Biochemist: The target is the putative monooxygenase YcnE, and the binder is an antibody Fv.

Target sequence: MIKIIAKNFVKKDKIEEVLKLSKELVEATVKEEGCISYEMYQDVKDNTILTMIETWENKETLTLHSQSEHFQRIVPTMSVFMEKPTEMNVYNKVL

Starting design: VH: QVQLKQSGPGLVQPGGSLSITCTVSGFLSLLLPIHWVRQSPGKGLEWLGVIILRDRTLYNTPFTSRLSINKDNSKSQVFFKMNSLQSNDTAIYYCARDGNVYEPVIAYWGQGTLVTVSA VL: DIQMTQSPVILSVSPGERVSFSCRASQSTNLPAHWYQQRTNGSPRLLIKYNNFLESGIPSRFSGSGSGTDFTLSINSVESEDIADYYCQQRYLFPSTFGAGTKLELK

The two are predicted to dock like this:
């Protein structure tokens, strides 16, 4: 079981665009094999920080997600609305 | 710290075959896509194909009949084979890898392998 | 295939000058471009990813921008180590394609 925390730093005037694209990404991703959960959260102190919190069965299903049509289309499209690169951390579940 | 090391240069007769081994070390190794790109004076940088998870491959259309990419995950090696080489296949051949799981951009390149097809 | 057209073929500038490299896609993709540097006898090196994000270890004098079909790489004060060929790439529409390159040389 693999946990992903992907923190996105969105340009101030692009939050709505990113939320719209992220909605499409979430709707496709929750149907994928091995997707246990896939939810976006907005930081309560800084509304430009949108974090995807994900749980995948294993490395293979995570990697298949990153190679899916919807990921390959939507994530690069969102990249033009970011202030800086996504901070992504990958965790194994240990407890 | 991610490194791609390619097997040495080749001299190939017209109609012959090319084989290059790319050894990948460092973070994530062969989990991420391994691309092949060649560079020639006439065509510049030309994307040839990719091998991804579960040995799935995608080849640029002109090369589908003569290109084969395979890998051995236990050795962290990718094998590039191209058949029926002609003089216009003379180029430097590179293996290259994507940067990170959620970063589909080529970030690491091998040193290149010069391949000469004799006239 | 998407054509990536780079101009000019050669840029000749004096040290310390600002320089810009142009790259144009044959159709609008709404997808980002990437930029690579290649020094003589070297492999391509990723400089700028996703139009405008600087790759780790790349000097801050490099910057990028892009919209629609037009992508730009800039060096705000050229140094002698910047002598190289520069390539743009679109990666996300099959097949991936590169521009023909722009050579940077010093006067």
């Amino acid at each position: 079981m693999i946990k992903i925390i992907a923190k996105n730093f969105v340009k101030k005037d692009k939050i709505e665009e990113v939320l719209k694209l992220s909605k499409e990404l979430v709707e496709a991703t929750v149907k994928e094999e091995g997707c246990i959960s896939y939810e976006m959260y907005q930081d309560v102190k800084d509304n430009t920080i949108l974090t995807m919190i994900e749980t995948w069965e294993n490395k293979e299903t995570l990697t298949l997600h990153s190679q899916s049509e919807h990921f390959q289309r939507i994530v690069p499209t969102m990249s033009v609305f970011m202030e800086k690169p996504t901070e992504m951390n990958v965790y194994n579940k240990v407890l | 710290q991610v490194q791609l090391k390619q097997s040495g240069p080749g001299l190939v007769q017209p109609g012959g075959s090319l084989s290059i081994t790319c050894t990948v070390s460092g973070f994530l190794s062969l989990l991420l896509p391994i691309h092949w790109v060649r560079q020639s004076p006439g065509k510049g940088l030309e994307w040839l194909g990719v091998i991804i998870l579960r040995d799935r491959t995608l080849y640029n259309t002109p090369f589908t009949s003569r290109l084969s990419i395979n890998k051995d995950n236990s050795k962290s090696q990718v094998f590039f084979k191209m058949n029926s080489l002609q003089s216009n296949d003379t180029a430097i051949y590179y293996c290259a890898r994507d940067g990170n799981v959620y970063e589909p951009v080529i970030a690491y390149w091998g040193q290149g392998t010069l391949v000469t097809v004799s006239a | 295939d998407i054509q990536m057209t780079q101009s000019p073929v050669i840029l000749s500038v004096s040290p310390g000058e600002r320089v810009s490299f142009s790259c144009r896609a044959s159709q609008s993709t709404n997808l980002p471009a990437h930029w690579y540097q290649q020094r003589t006898n070297g492999s391509p090196r990723l400089l700028i990813k996703y139009n405008n994000f600087l790759e780790s270890g790349i000097p801050s004098r490099f910057s990028g921008s892009g919209s629609g079909t037009d992508f730009t790489l800039s060096i705000n004060s050229v140094e002698s180590e910047d002598i190289a060929d520069y390539y743009c790439q679109q990666r996300y529409l099959f097949p991936s394609t590169f521009g023909a390159g722009t050579k940077l040389e010093l006067k």

How does it sit?

Structural biologist: Every structure and binding verdict here comes from prediction, not measurement. With each chain numbered sequentially, heavy-chain Ile52, Leu53 and Arg54 in CDR-H2 meet the target's helical stretch from Glu60 to Gln67, while Tyr102 in CDR-H3 reaches target Glu54 on a strand. Light-chain Pro32, Tyr50, Phe53 and Tyr92 lie along the target from Pro76 to Pro85. Each round starts from the best design so far, the parent.

Biochemist: What do heavy-chain L28F and light-chain Y92H do in round one?

Structural biologist: Leu28 in CDR-H1 has no consistent contact, and Tyr92 in CDR-L3 rests on target Pro76. Predicted affinity is about unchanged, so the parent stays. His92 keeps that contact and Phe28 reaches target Lys59 and Thr63, without net benefit.

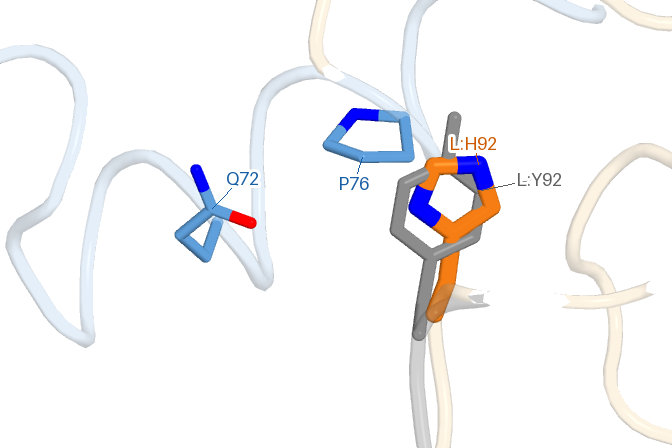
Light-chain Y92H near target Gln72 and Pro76, with the old side chain gray, the new one orange and target residues blue. These views use one predicted model apiece and draw its polar contacts as dashes; the text counts only contacts that most of the models share.

Biochemist: And light-chain P32N?

Structural biologist: Pro32 in CDR-L1 lies against target Pro76. Predicted affinity decreases sharply, and the variant cannot be placed reliably. Perhaps a flexible, polar residue loses both the nonpolar fit and the loop shape that proline provides.

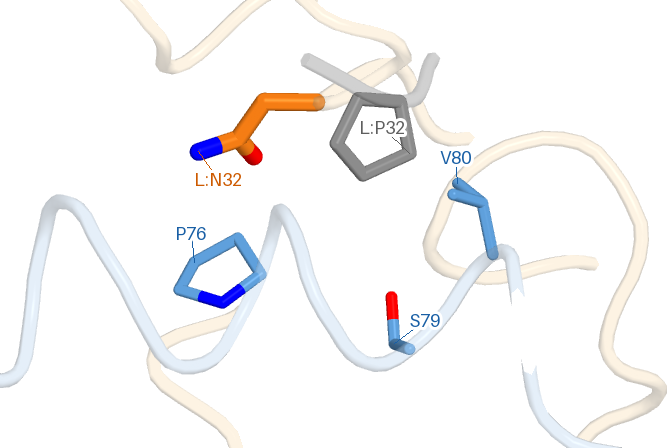
Light-chain P32N with target Pro76, Ser79 and Val80.

Biochemist: What about heavy-chain L58Y?

Structural biologist: Leu58 in CDR-H2 has no regular partner on the target. Computed affinity stays level, and the parent stands. Tyrosine finds no partner either, although heavy-chain Tyr102 loses contact with target His65 and Ser66.

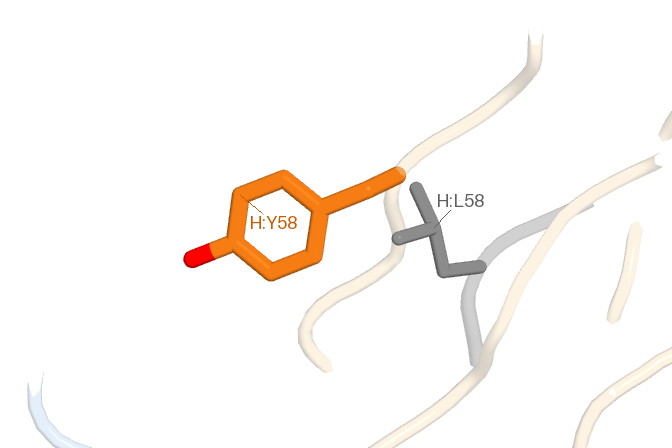
Heavy-chain L58Y, with no target residue close enough to draw.

Biochemist: How does heavy-chain P104R fare?

Structural biologist: Pro104 in CDR-H3 grazes target Phe71 and Gln72. The replacement decreases predicted affinity. Arginine lies against Phe71, but heavy-chain Tyr102 loses its packing with target Glu54, Leu62 and His65, suggesting that proline helps position the loop.

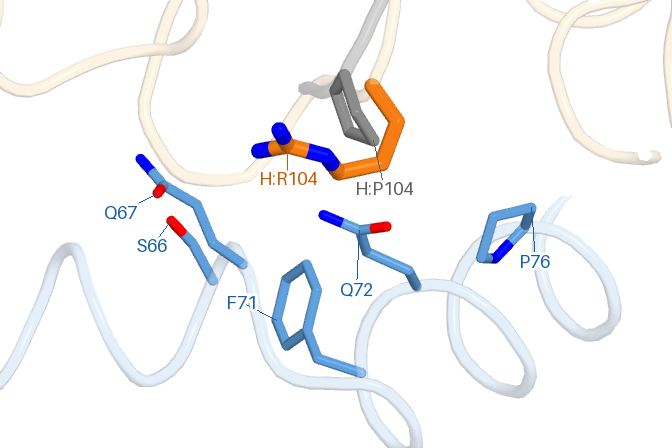
Heavy-chain P104R among target Ser66, Gln67, Phe71, Gln72 and Pro76.

Biochemist: Round five tries light-chain N30G. What happens?

Structural biologist: Asn30 in CDR-L1 only brushes target Thr77. Predicted affinity increases, making this the parent. Gly30 lightly touches target Thr77 and Val80, and heavy-chain Pro104 settles against target Phe71. Removing the side chain may let the Fv seat more comfortably.

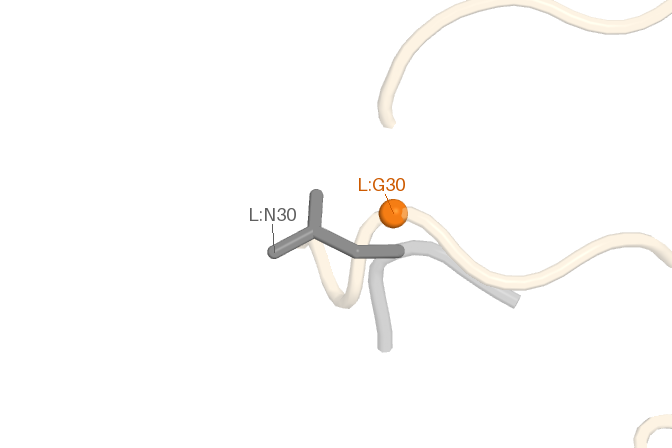
Light-chain N30G, with no target residue within drawing range.

Biochemist: And heavy-chain Y102R?

Structural biologist: Tyr102 hydrogen-bonds to target Glu54 and nestles among Leu62, His65, Ser66, Phe71 and Met88. Modelled affinity holds steady, so tyrosine stays. Arginine forms a salt bridge with Glu54 and still meets Phe71 and Met88, so charge pairing plausibly offsets the reduced packing.

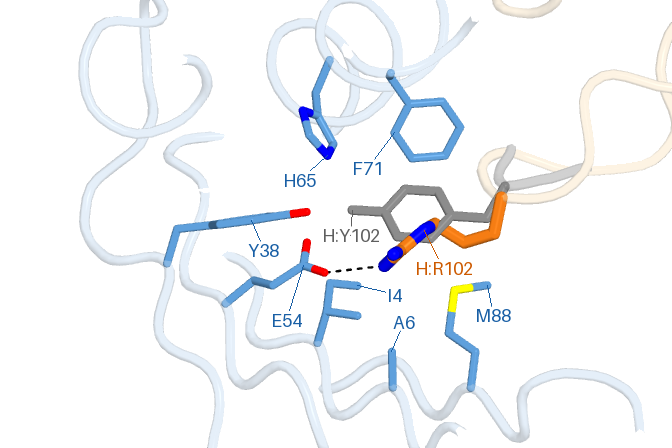
Heavy-chain Y102R with target residues including Glu54, His65, Phe71 and Met88.

Biochemist: What comes of light-chain P32L?

Structural biologist: Pro32 now touches target Val80 as well as Pro76. There is a large decrease in predicted affinity, with no dependable bound arrangement. Leucine is also nonpolar, so proline's compact shape or backbone restraint probably matters.

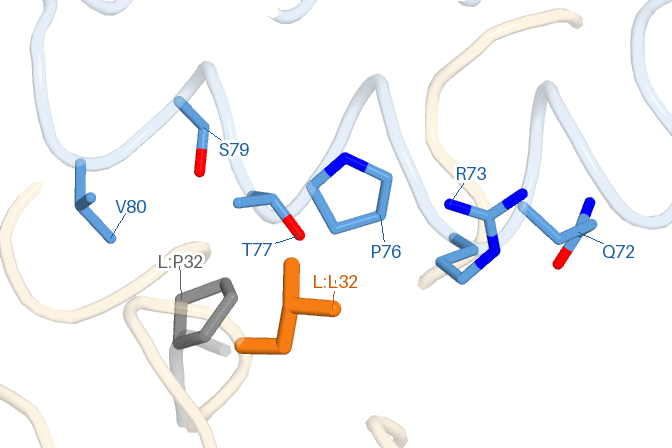
Light-chain P32L laid onto the parent's pose, near target Pro76, Thr77, Ser79 and Val80.

Biochemist: What about light-chain F53L and Y92F together?

Structural biologist: Phe53 in CDR-L2 covers target loop residues Met82, Lys84 and Pro85, while Tyr92 meets target Pro76. Computed affinity decreases steeply. Phe92 retains its contact, but Leu53 misses Pro85. Losing the broad aromatic face could be responsible, though the two replacements are not separated.

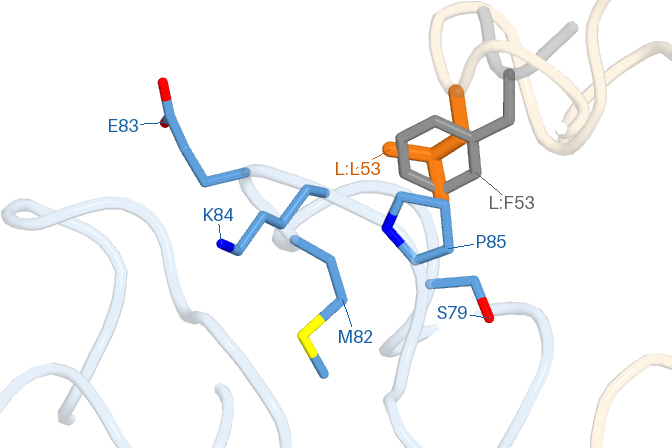
Light-chain F53L beside target Ser79 and Met82 through Pro85.

Biochemist: And light-chain N52K with Y92N?

Structural biologist: Asn52 in CDR-L2 makes no lasting contact, and Tyr92 leans on target Pro76. The pair decreases predicted affinity. Lys52 hydrogen-bonds to the backbone of target Met82 but approaches the like-charged target Lys11. Neither Asn92 nor light-chain Pro32 holds Pro76, and heavy-chain Pro104 leaves target Phe71. Repulsion, lost packing or both may contribute.

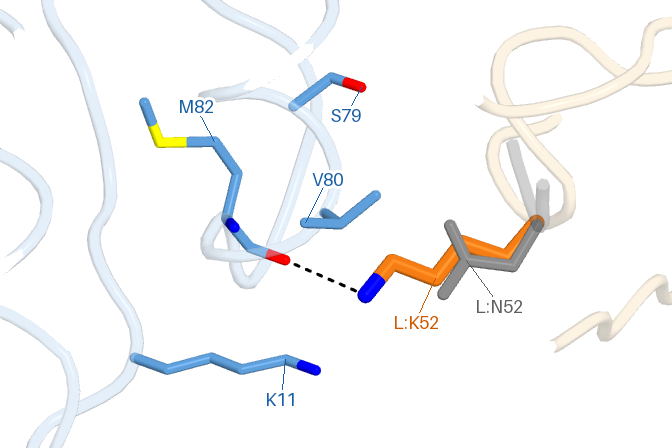
Light-chain N52K with target Lys11, Ser79, Val80 and Met82.

Biochemist: Round ten combines heavy-chain L31E and light-chain F53L. What is the result?

Structural biologist: Leu31 in CDR-H1 hydrogen-bonds through its backbone to target Gln67, and Phe53 covers target Met82, Lys84 and Pro85. Predicted affinity decreases greatly. Glu31 keeps the backbone bond and adds a salt bridge to target Lys59, but Leu53 retains only Lys84, and heavy-chain Tyr102 loses target His65. Two large losses now share F53L, which implicates it without isolating it.

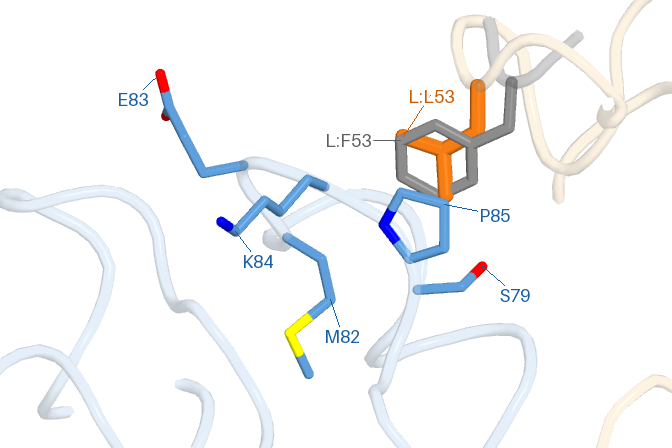
Light-chain F53L against target Met82, Glu83, Lys84 and Pro85.

Biochemist: How about heavy-chain G99A with light-chain F94L?

Structural biologist: Neither Gly99 in CDR-H3 nor Phe94 in CDR-L3 consistently touches the target. Modelled affinity increases, and both replacements enter the parent. The new residues make no steady contact either, so contacts do not explain the gain, and neither can be credited alone.

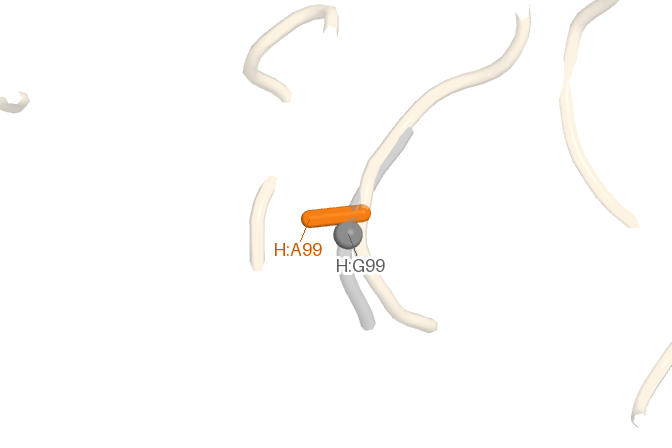
Heavy-chain G99A, with no target residue near enough to show.

Biochemist: And light-chain P95R?

Structural biologist: Pro95 in CDR-L3 has no stable target contact. Predicted affinity increases, and this becomes the parent. Arg95 also stays clear, but light-chain Leu93 now meets target Gln72 and Arg73, and light-chain Leu94 meets Gln72. Meanwhile, heavy-chain Pro104 leaves Gln72, and light-chain Leu31 and Tyr92 leave target Pro76. Replacing proline may let the loop resettle along the helix.

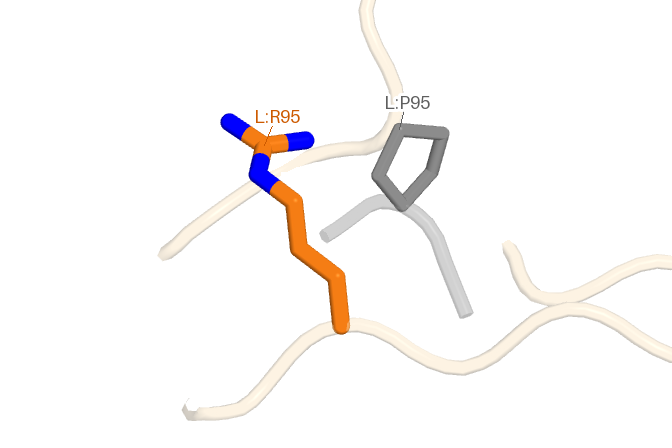
Light-chain P95R, with the old binder laid onto the new pose and no target residue close enough to draw.

Biochemist: What does light-chain P32L do in this parent?

Structural biologist: Pro32 still rests on target Pro76 and Val80. Computed affinity decreases, so proline stays. Leucine touches target Ser79 and Val80 but misses Pro76, again suggesting that the compact ring fits better.

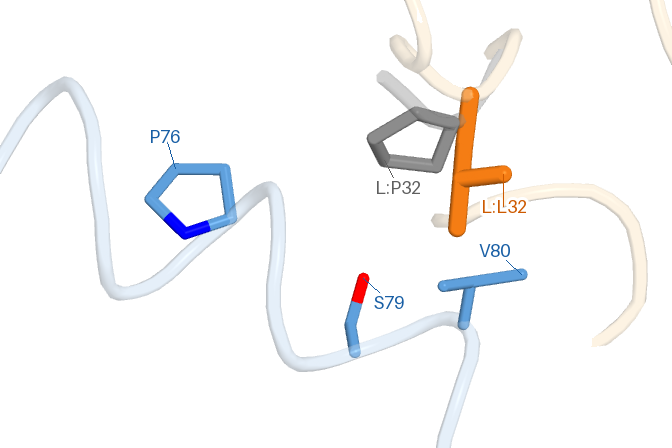
Light-chain P32L beside target Pro76, Ser79 and Val80.

Biochemist: What follows from heavy-chain I52G?

Structural biologist: Ile52 presses against target Gln67. Predicted affinity hardly moves, and the parent is kept. Glycine only skims Gln67, and heavy-chain Tyr102 loses target Ser66. However, heavy-chain Leu28, Leu31 and Val101 pick up target Lys59, Thr63 and Leu62, respectively, which may compensate.

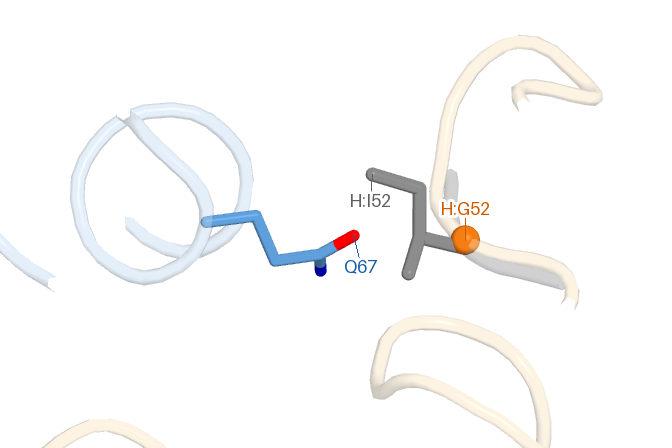
Heavy-chain I52G next to target Gln67.

Biochemist: And heavy-chain P33I?

Structural biologist: Pro33 in CDR-H1 also contacts target Gln67. Expected affinity is much the same, leaving the parent in place. Isoleucine preserves that contact, which may suffice. Heavy-chain Leu28 gains target Lys59, while heavy-chain Tyr102 loses packing with target Glu54.

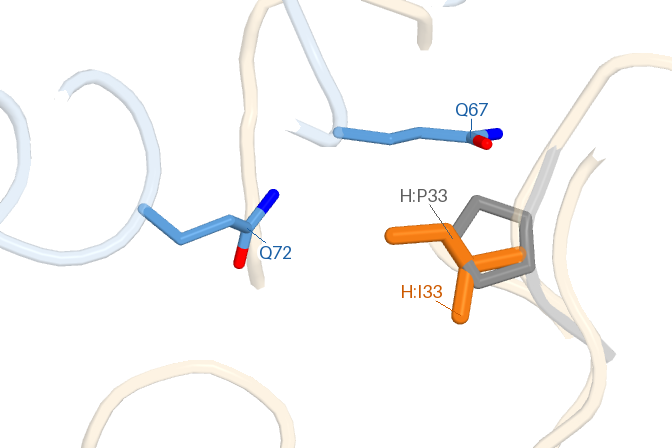
Heavy-chain P33I with target Gln67 and Gln72.

Biochemist: What about heavy-chain I52Y?

Structural biologist: The parent's Ile52 lies against target Gln67. No clear change in predicted affinity results, so isoleucine stays. Tyrosine makes the same contact, and since glycine is tolerated too, size seems unimportant here.

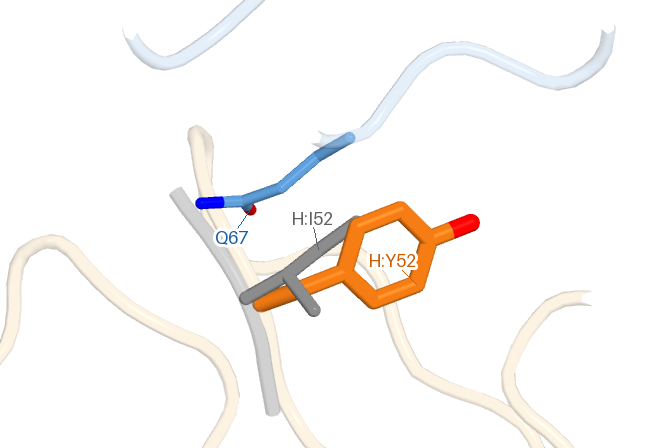
Heavy-chain I52Y beside target Gln67.

Biochemist: Which design is best overall?

Structural biologist: The one from round twelve, carrying heavy-chain G99A and light-chain N30G, F94L and P95R. Its predicted affinity is far above that of the start, and its interface is modelled with confidence.

Final design: VH: QVQLKQSGPGLVQPGGSLSITCTVSGFLSLLLPIHWVRQSPGKGLEWLGVIILRDRTLYNTPFTSRLSINKDNSKSQVFFKMNSLQSNDTAIYYCARDANVYEPVIAYWGQGTLVTVSA VL: DIQMTQSPVILSVSPGERVSFSCRASQSTGLPAHWYQQRTNGSPRLLIKYNNFLESGIPSRFSGSGSGTDFTLSINSVESEDIADYYCQQRYLLRSTFGAGTKLELK

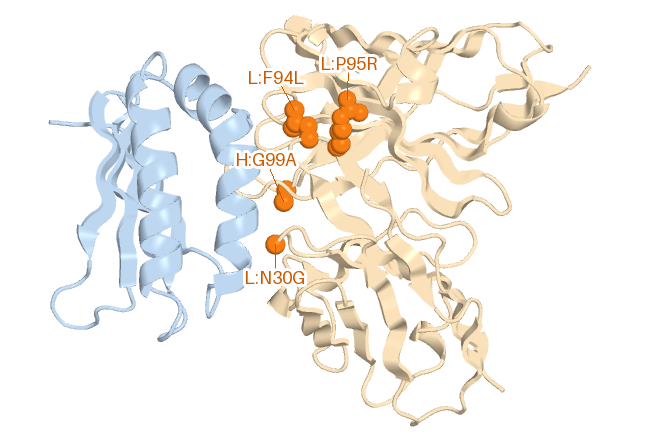
The whole final complex, with the target pale blue, the binder pale orange and side chains that differ from the start as orange spheres.

Biochemist: So what does this target want from a binder?

Structural biologist: On the light chain, the predictions favor compact Pro32 against target Pro76 and Val80, and probably aromatic Phe53 across the target loop from Met82 to Pro85. They also favor Gly30, and a CDR-L3 with Arg95 in which Leu93 and Leu94 lie along the helix around target Gln72, the hydrogen-bond partner of light-chain Arg91.

On the heavy chain, they favor a residue at 102 that offers target Glu54 a polar partner while packing against Phe71 and Met88, as tyrosine and arginine both do, with binder Pro104 nearby. Heavy-chain Arg54 pairs with target Glu33 and Glu60, and the backbones of heavy-chain Leu31, Leu53 and Val101 hydrogen-bond to target Gln67 or Ser66, though no round isolates these interactions. Heavy-chain positions 33, 52 and 58 tolerate the replacements tried.

The predictions argue against replacing light-chain Pro32 or heavy-chain Pro104 and, less certainly, against shrinking light-chain Phe53 or placing positive charge near target Lys11. They favor preserving the central contacts while varying neighboring loop positions, since every predicted gain comes from replacing residues with little or no target contact.